What a dihydroorotate dehydrogenase surface asks of a small binder

Two chains are on the board today. The first is the target, dihydroorotate dehydrogenase from Hyphomicrobiales, possibly just one domain of it. The second is an 88-residue minibinder, our starting design.

Target: MTLIFKIVPRTMWQEAVDAGVFKGAPIDLTDGFIHFSTAQQVRETAAKHFSGQTDLLLAAFDAETLGEALIWEPSRGGALFPHLYDDLRPGDAIWVRELPLSDKGTHVFPELDG
Starting binder: MKKKKLSKLELKLEKLRFIRKLRKAHRKTLKENYDPNDYEALASYSSNFRAEVRFRLRTGDLKKLKKLIKKHMPKKDLKPFKKVFKKQ

Backbone model:
Amino acid sequence: MTLIFKIVPRTMWQEAVDAGVFKGAPIDLTDGFIHFSTAQQVRETAAKHFSGQTDLLLAAFDAETLGEALIWEPSRGGALFPHLYDDLRPGDAIWVRELPLSDKGTHVFPELDG
Amino acid sequence: MKKKKLSKLELKLEKLRFIRKLRKAHRKTLKENYDPNDYEALASYSSNFRAEVRFRLRTGDLKKLKKLIKKHMPKKDLKPFKKVFKKQ
């Protein structure tokens, strides 16, 4: 099992749960795919794109469950990032956990190993 | 030699280049033709775009994609896609 991660505001995630589908955050809509990060990438994602934000969730997905719609593409720094060319089912999440902001202004990550 | 069969790596790279061209056209369409504050319209268009990318990757039928886009999109929305379709 290869876990990939989505950082998402709680309210946005709850709306997706209620609807049974997550169609993307604003940046996902603009870019034309749903952004994910690997365990090695997600802390930098938080620092670059979610700095200072509170009430965030970290949702873990099994990359194999997402199938052929998940395309690994070069992005930040030339590294391969997982991009989903599909809507996302919140019920497919392996887990969803809090991603709190510490007193030092960085997010505190849970165990990323499944 | 007219046309040699692409290796798995070469085919993957060509697919990535094709997707990148489609995403450039997608971003241009959104910038020119959609209200950035109308989340529902953006979400609907983006979901359709992602479905078309999946269809292209599964079937490789770029010709049908071009027809569907031309038939159902306003001319202003097609402008960013013309380069992608011309080179395919």

Where do they meet? On the target, the site joins a helical stretch (L29, T30, D31), the loop after it (G32, F33, I34), strand residues including I71, E73, P74 and L80, and a second loop (Y85, D86, D87). K23 and A69 sit at its edges. Notice the acids: D31, E73, D86 and D87. The binder answers mainly with two helices, helix 1 (from L16 to L30) and helix 2 (from Y39 to L57).

Every structure and every outcome here is computed, not measured, so take each statement about binding as a model's forecast. Each step changes the best design so far, which we call the incumbent.

1. Q: Binder residue A43, on helix 2, rests its small side chain against the target's K23 and L29. How does the A43G swap alter the interaction between binder and target? A: The predicted interaction is greatly diminished, and the incumbent stays. The model finds no pose it trusts, so there are no new contacts to read. Glycine has no side chain to offer L29 and makes a helix more flexible, which is probably the trouble.

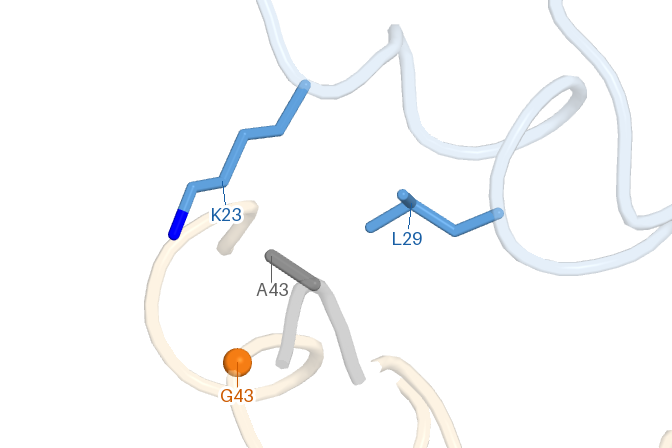
Close-up of A43G laid onto the earlier design's pose, with the old side chain in gray, the new one in orange and target residues K23 and L29 in blue. Each close-up shows one of several predicted models, with close polar atoms joined by dashes; the text follows the consensus of the predictions, so the two can differ.

2. Q: Now three swaps on helix 2 at once, S47Y + R50F + V53Q. S47 hydrogen-bonds to D87. R50 does far more: it hydrogen-bonds to the backbone of K23 and D86, lies against G32, F33, Y85 and D86, and forms a salt bridge with D87. V53 touches Y85. If this variant were made, would it lose grip on the target? A: Yes, its grip is predicted to loosen, and by a lot, so the incumbent stays. No reliable pose emerges. Phenylalanine cannot carry arginine's positive charge to D87, which may matter most, but the three swaps came together and none can be blamed alone.

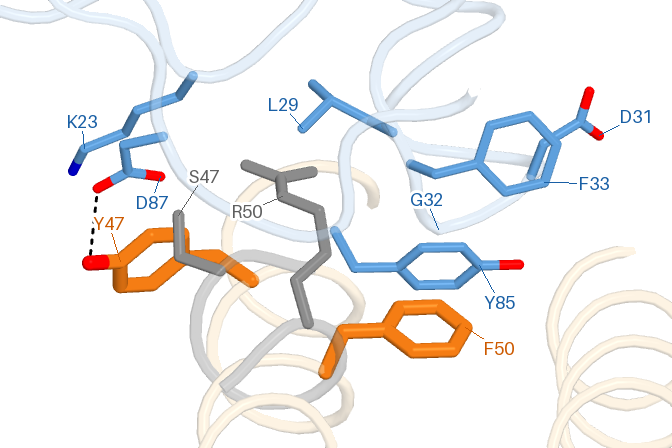
Close-up of S47Y and R50F, with target residues including F33, Y85 and D87.

3. Q: Next, L16M + L30M + V53L, all trades of one greasy side chain for another. On helix 1, L16 sits against E73 and L30 against T30; on helix 2, V53 sits against Y85. Harmful or helpful? A: Harmful, apparently, and the predicted drop is large. The incumbent stays. The model commits to no pose, and the contacts do not explain so big a penalty for such mild changes. Nor can we tell which of the three is responsible.

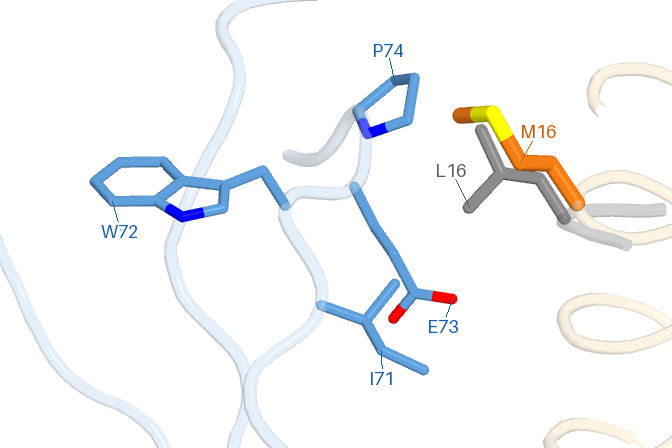
Close-up of L16M, with target residues I71, W72, E73 and P74.

4. Q: Consider R27Q + Y39E + L42Q. R27, on helix 1, only grazes T30 and D31. On helix 2, Y39 hydrogen-bonds to the backbone of G24 and lies on L29, while L42 also covers L29. Does this set impair binding of the binder to the target? A: Yes, binding is predicted to be badly impaired, and the incumbent stays. Again the model gives no dependable pose. Two polar side chains now stand where L29 had greasy or aromatic company, a plausible reason, though the swaps were not separated.

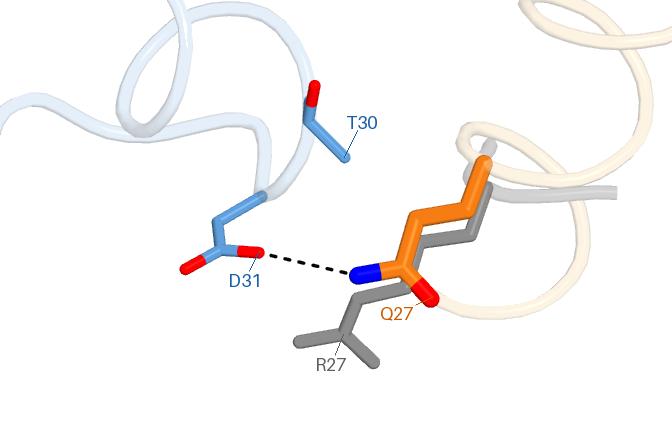
Close-up of R27Q, with target residues T30 and D31.

5. Q: N48 lies in the middle of helix 2 and makes no steady contact with the target. Before I put N48P on the order sheet, tell me: does it hurt binding? A: Yes, predicted binding suffers severely, and the incumbent stays. How can a residue that touches nothing matter so much? Proline disrupts the middle of a helix, and this helix carries much of the interface. That is the likely reason, although no confident structure is available to show it.

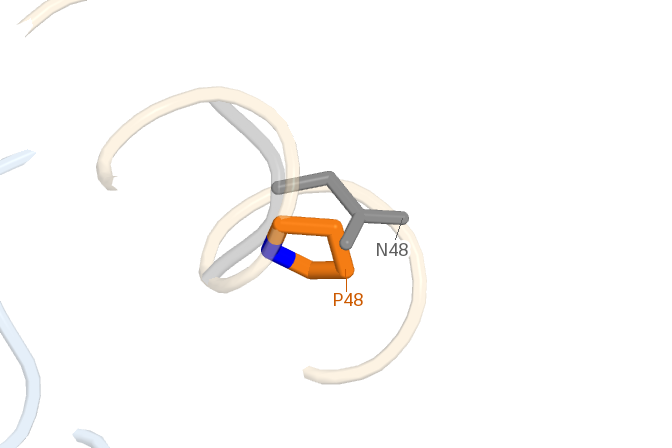
Close-up of N48P, where no target residue is close enough to be drawn.

6. Q: S46, on helix 2, hydrogen-bonds to the backbone of L29 and rests on that residue. Would the S46H variant bind the target more tightly or more loosely than the incumbent? A: Much more loosely, the model predicts, so the incumbent stays. The new contacts cannot be read with any confidence. Histidine is far bulkier than serine, and the space beside L29 may be too small for it.

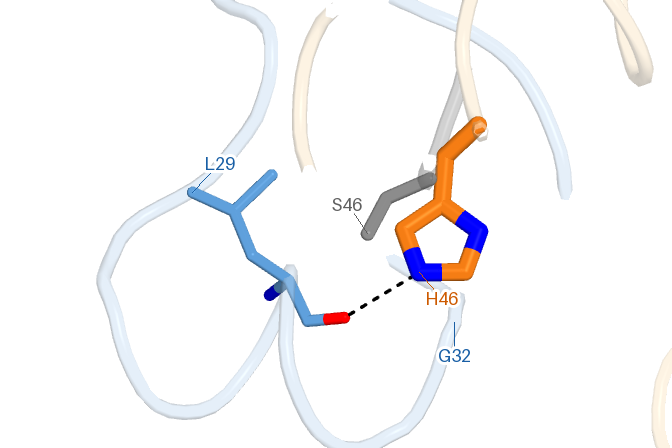
Close-up of S46H, with target residues L29 and G32.

7. Q: Back to R27, the helix 1 residue that just grazes T30 and D31, this time changed by itself. How does R27N alter the interaction? A: The predicted interaction is diminished, clearly though less drastically than in the steps so far, and the incumbent stays. No firm pose comes back. Asparagine is shorter and uncharged, so a positive charge near D31 is gone. That may be the cost, but the faint original contact makes it a tentative reading.

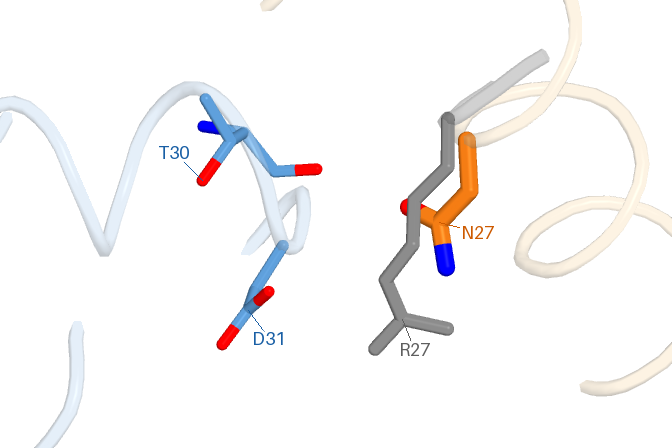
Close-up of R27N, with target residues T30 and D31.

8. Q: Return to R50, with its salt bridge to D87, its hydrogen bonds to the backbone of K23 and D86, and its packing along G32, F33, Y85 and D86. If the R50E variant were made, would it lose grip on the target? A: Yes, its grip is expected to loosen greatly, and the incumbent stays. The model cannot place the variant with confidence. The swap puts a negative charge where D86 and D87 already supply two, and repulsion is the natural inference.

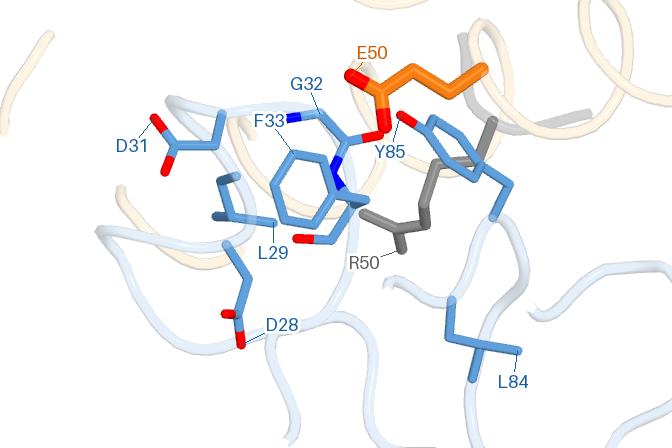
Close-up of R50E laid onto the earlier design's pose, with target residues including F33, L84 and Y85.

9. Q: Another trio, I19M + A43R + F49Q. I19, on helix 1, packs against Y85. On helix 2, A43 touches K23 and L29, and F49 covers G32. Harmful or helpful? A: Harmful, apparently: predicted binding is worse, though not by the widest margins seen here, and the incumbent stays. No pose is firm enough to interpret. Arginine at 43 would bring a long, positive side chain toward the positive K23, one possible reason among three untested ones.

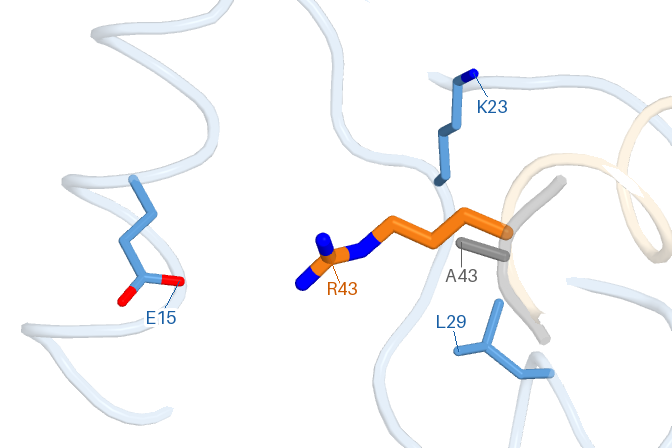
Close-up of A43R, with target residues E15, K23 and L29.

10. Q: H26, on helix 1, hydrogen-bonds to the backbone of L29 and sits on G32. Does H26Y impair binding of this binder to the target? A: No, it is predicted to improve binding, and Y26 joins the incumbent. Here the model does give a readable pose. Tyrosine keeps the hydrogen bond to the backbone of L29, still covers G32, and adds contact with D31. Its larger aromatic ring probably fills the spot better. Nearby, S46 loses its own hydrogen bond to L29's backbone but still rests on that residue.

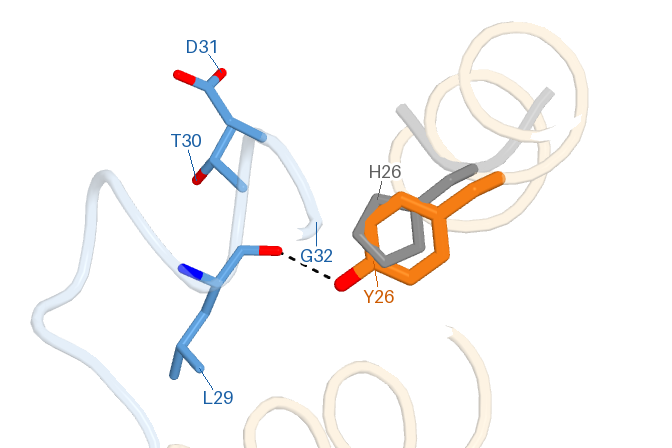
Close-up of H26Y, with target residues L29, T30, D31 and G32.

11. Q: With Y26 now holding L29's backbone and covering D31 and G32, try Y26F + R27K + I69M. R27 still grazes T30 and D31, and I69, on helix 3, has no steady contact. Before this goes on the order sheet, does it hurt binding? A: Yes, predicted binding suffers heavily, and the incumbent keeps Y26. The pose is lost. Phenylalanine lacks the hydroxyl that tyrosine uses for hydrogen bonding, which is the likeliest loss, but the other two swaps may share the blame.

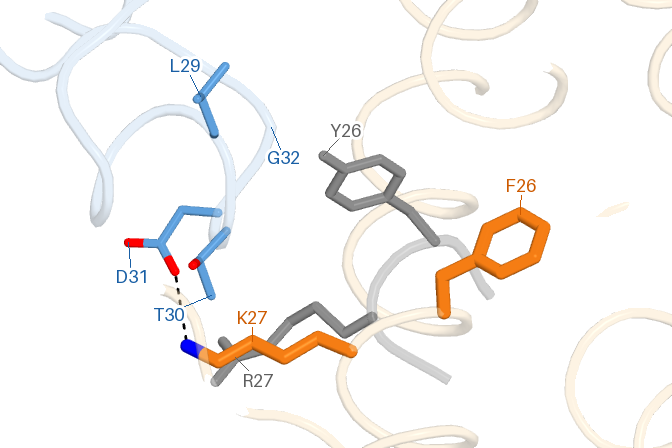
Close-up of Y26F and R27K, with target residues L29, T30, D31 and G32.

12. Q: Take R23L + L30E + R54I. On helix 1, R23 currently lies on F33 and L30 on T30. On helix 2, R54 forms a salt bridge with D86, hydrogen-bonds to the backbone of Y85, and packs on A69, Y85 and D86. Does this variant bind more tightly or more loosely than the incumbent? A: Far more loosely, by prediction, and the incumbent stays. No trustworthy arrangement appears. Isoleucine cannot replace R54's salt bridge, a probable part of the loss, though the trio hides each swap's share.

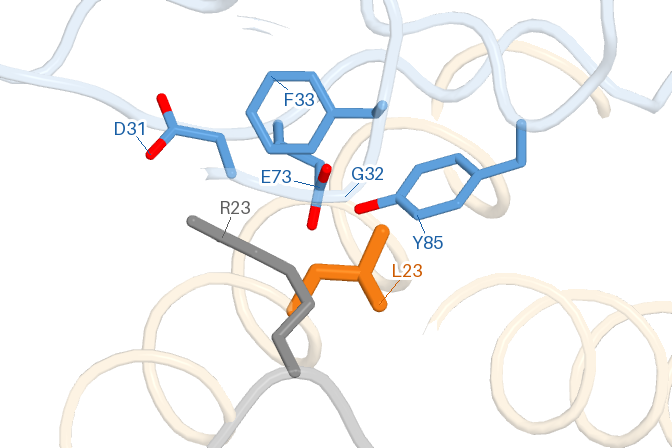
Close-up of R23L laid onto the earlier design's pose, with target residues including F33, E73 and Y85.

13. Q: R50 still reaches the backbone of K23 and D86, the charge of D87, and the surfaces of G32, F33, Y85 and D86. How does R50Y alter the interaction? A: The predicted interaction is strongly diminished, and the incumbent stays. The model offers no pose worth reading. Tyrosine is large and can hydrogen-bond, but it has no positive charge to pair with D87, and that seems the simplest explanation.

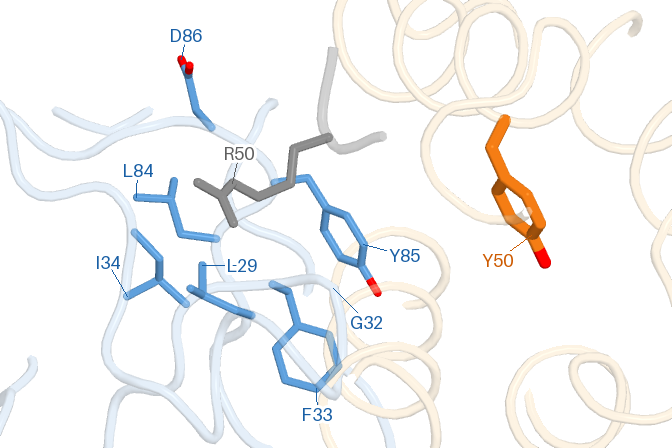
Close-up of R50Y laid onto the earlier design's pose, with target residues including F33, Y85 and D86.

14. Q: Y39, on helix 2, hydrogen-bonds to the backbone of G24 and packs on L29. If Y39M were made, would the binder lose grip? A: Yes, its grip is predicted to loosen markedly, and the incumbent stays. The new contacts are unresolved. Methionine can still cover a greasy neighbor but has no hydroxyl for that hydrogen bond, so the lost bond is a reasonable suspect, no more.

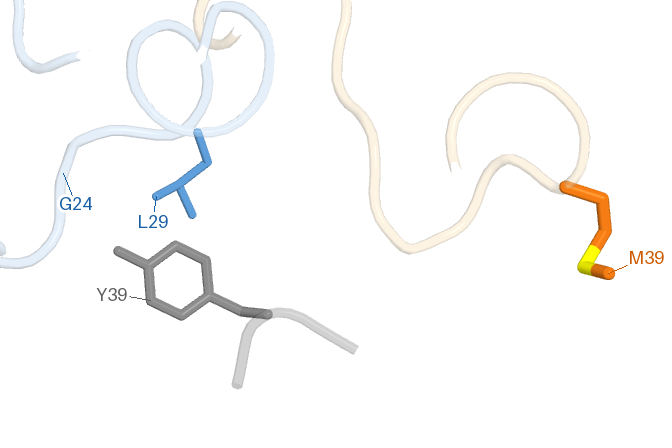
Close-up of Y39M laid onto the earlier design's pose, with target residues G24 and L29.

15. Q: Since Y26 arrived, S46 only rests on L29, without its former hydrogen bond. Is S46A harmful or helpful? A: Helpful, apparently: predicted binding improves, and A46 joins the incumbent. Alanine keeps the contact with L29, and elsewhere R27 gains a salt bridge with D31. A small, nonpolar side chain probably suits L29 better than a hydroxyl left without its partner there.

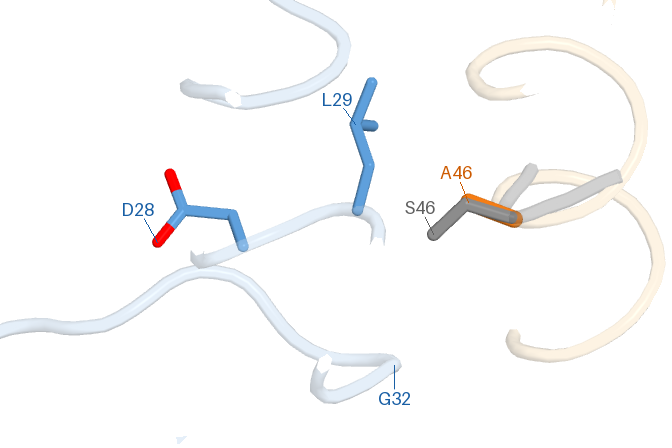
Close-up of S46A, with target residues D28, L29 and G32.

16. Q: Last on the board, K8P + L42I + R50K. K8, near the start of the chain on helix 1, has no steady contact. L42 covers L29. R50 bonds to the backbone of K23 and D86, pairs with D87, and packs on G32, I34, Y85 and D86. Does this set impair binding? A: No, it is predicted to improve binding, and all three swaps join the incumbent. P8 still touches nothing, and I42 still covers L29. K50 keeps the salt bridge and both backbone hydrogen bonds, packing on F33 instead of I34. Y39, however, loses its contacts with G24 and L29. Keeping the positive charge at 50 probably lets that swap pass, but the contacts do not show where the gain comes from.

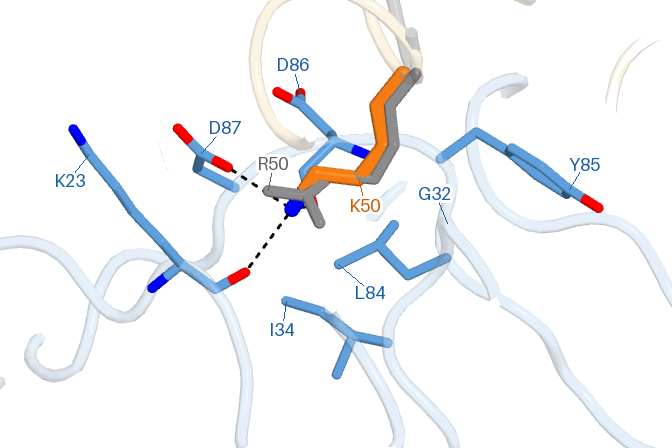
Close-up of R50K, with target residues including K23, Y85, D86 and D87.

The design left standing carries H26Y, S46A, K8P, L42I and R50K, and is predicted to bind far better than the starting one.

Final binder: MKKKKLSPLELKLEKLRFIRKLRKAYRKTLKENYDPNDYEAIASYASNFKAEVRFRLRTGDLKKLKKLIKKHMPKKDLKPFKKVFKKQ

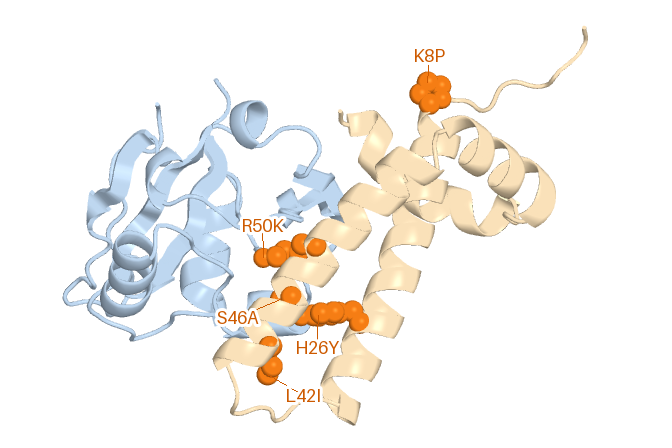
The whole final complex, with the target in pale blue, the binder in pale orange and the side chains that differ from the start as orange spheres.

So what does this target want from a binder? The predictions favor a positive side chain at position 50, facing D86 and D87. Arginine and lysine both serve there, while glutamate and tyrosine each fail alone. R54, paired with D86, and R23, paired with E73 in the final model, look worth keeping, though they were only changed together. At 27, arginine is favored over asparagine, and it ends near D31.

Around L29, the predictions favor small residues at 43 and 46: alanine at both, not glycine at 43 or histidine at 46. Position 42 accepts leucine or isoleucine, with glutamine doubtful because it was tried in company. At 26, tyrosine is preferred to histidine, and its hydroxyl probably matters. Position 39 is a puzzle: methionine scores badly there, yet tyrosine's contacts vanish in the final model without harm.

Greasy residues at 16, 19, 30 and 53 line E73, I71, Y85 and T30, and even mild trades among them came out badly in mixed sets. In the final model F81, V84 and F85, on helix 4, also reach P74 and L80, but no step tests them. Finally, avoid proline in the middle of helix 2, even where the residue touches nothing; near the start of the chain, at 8, it is tolerated as part of a winning set.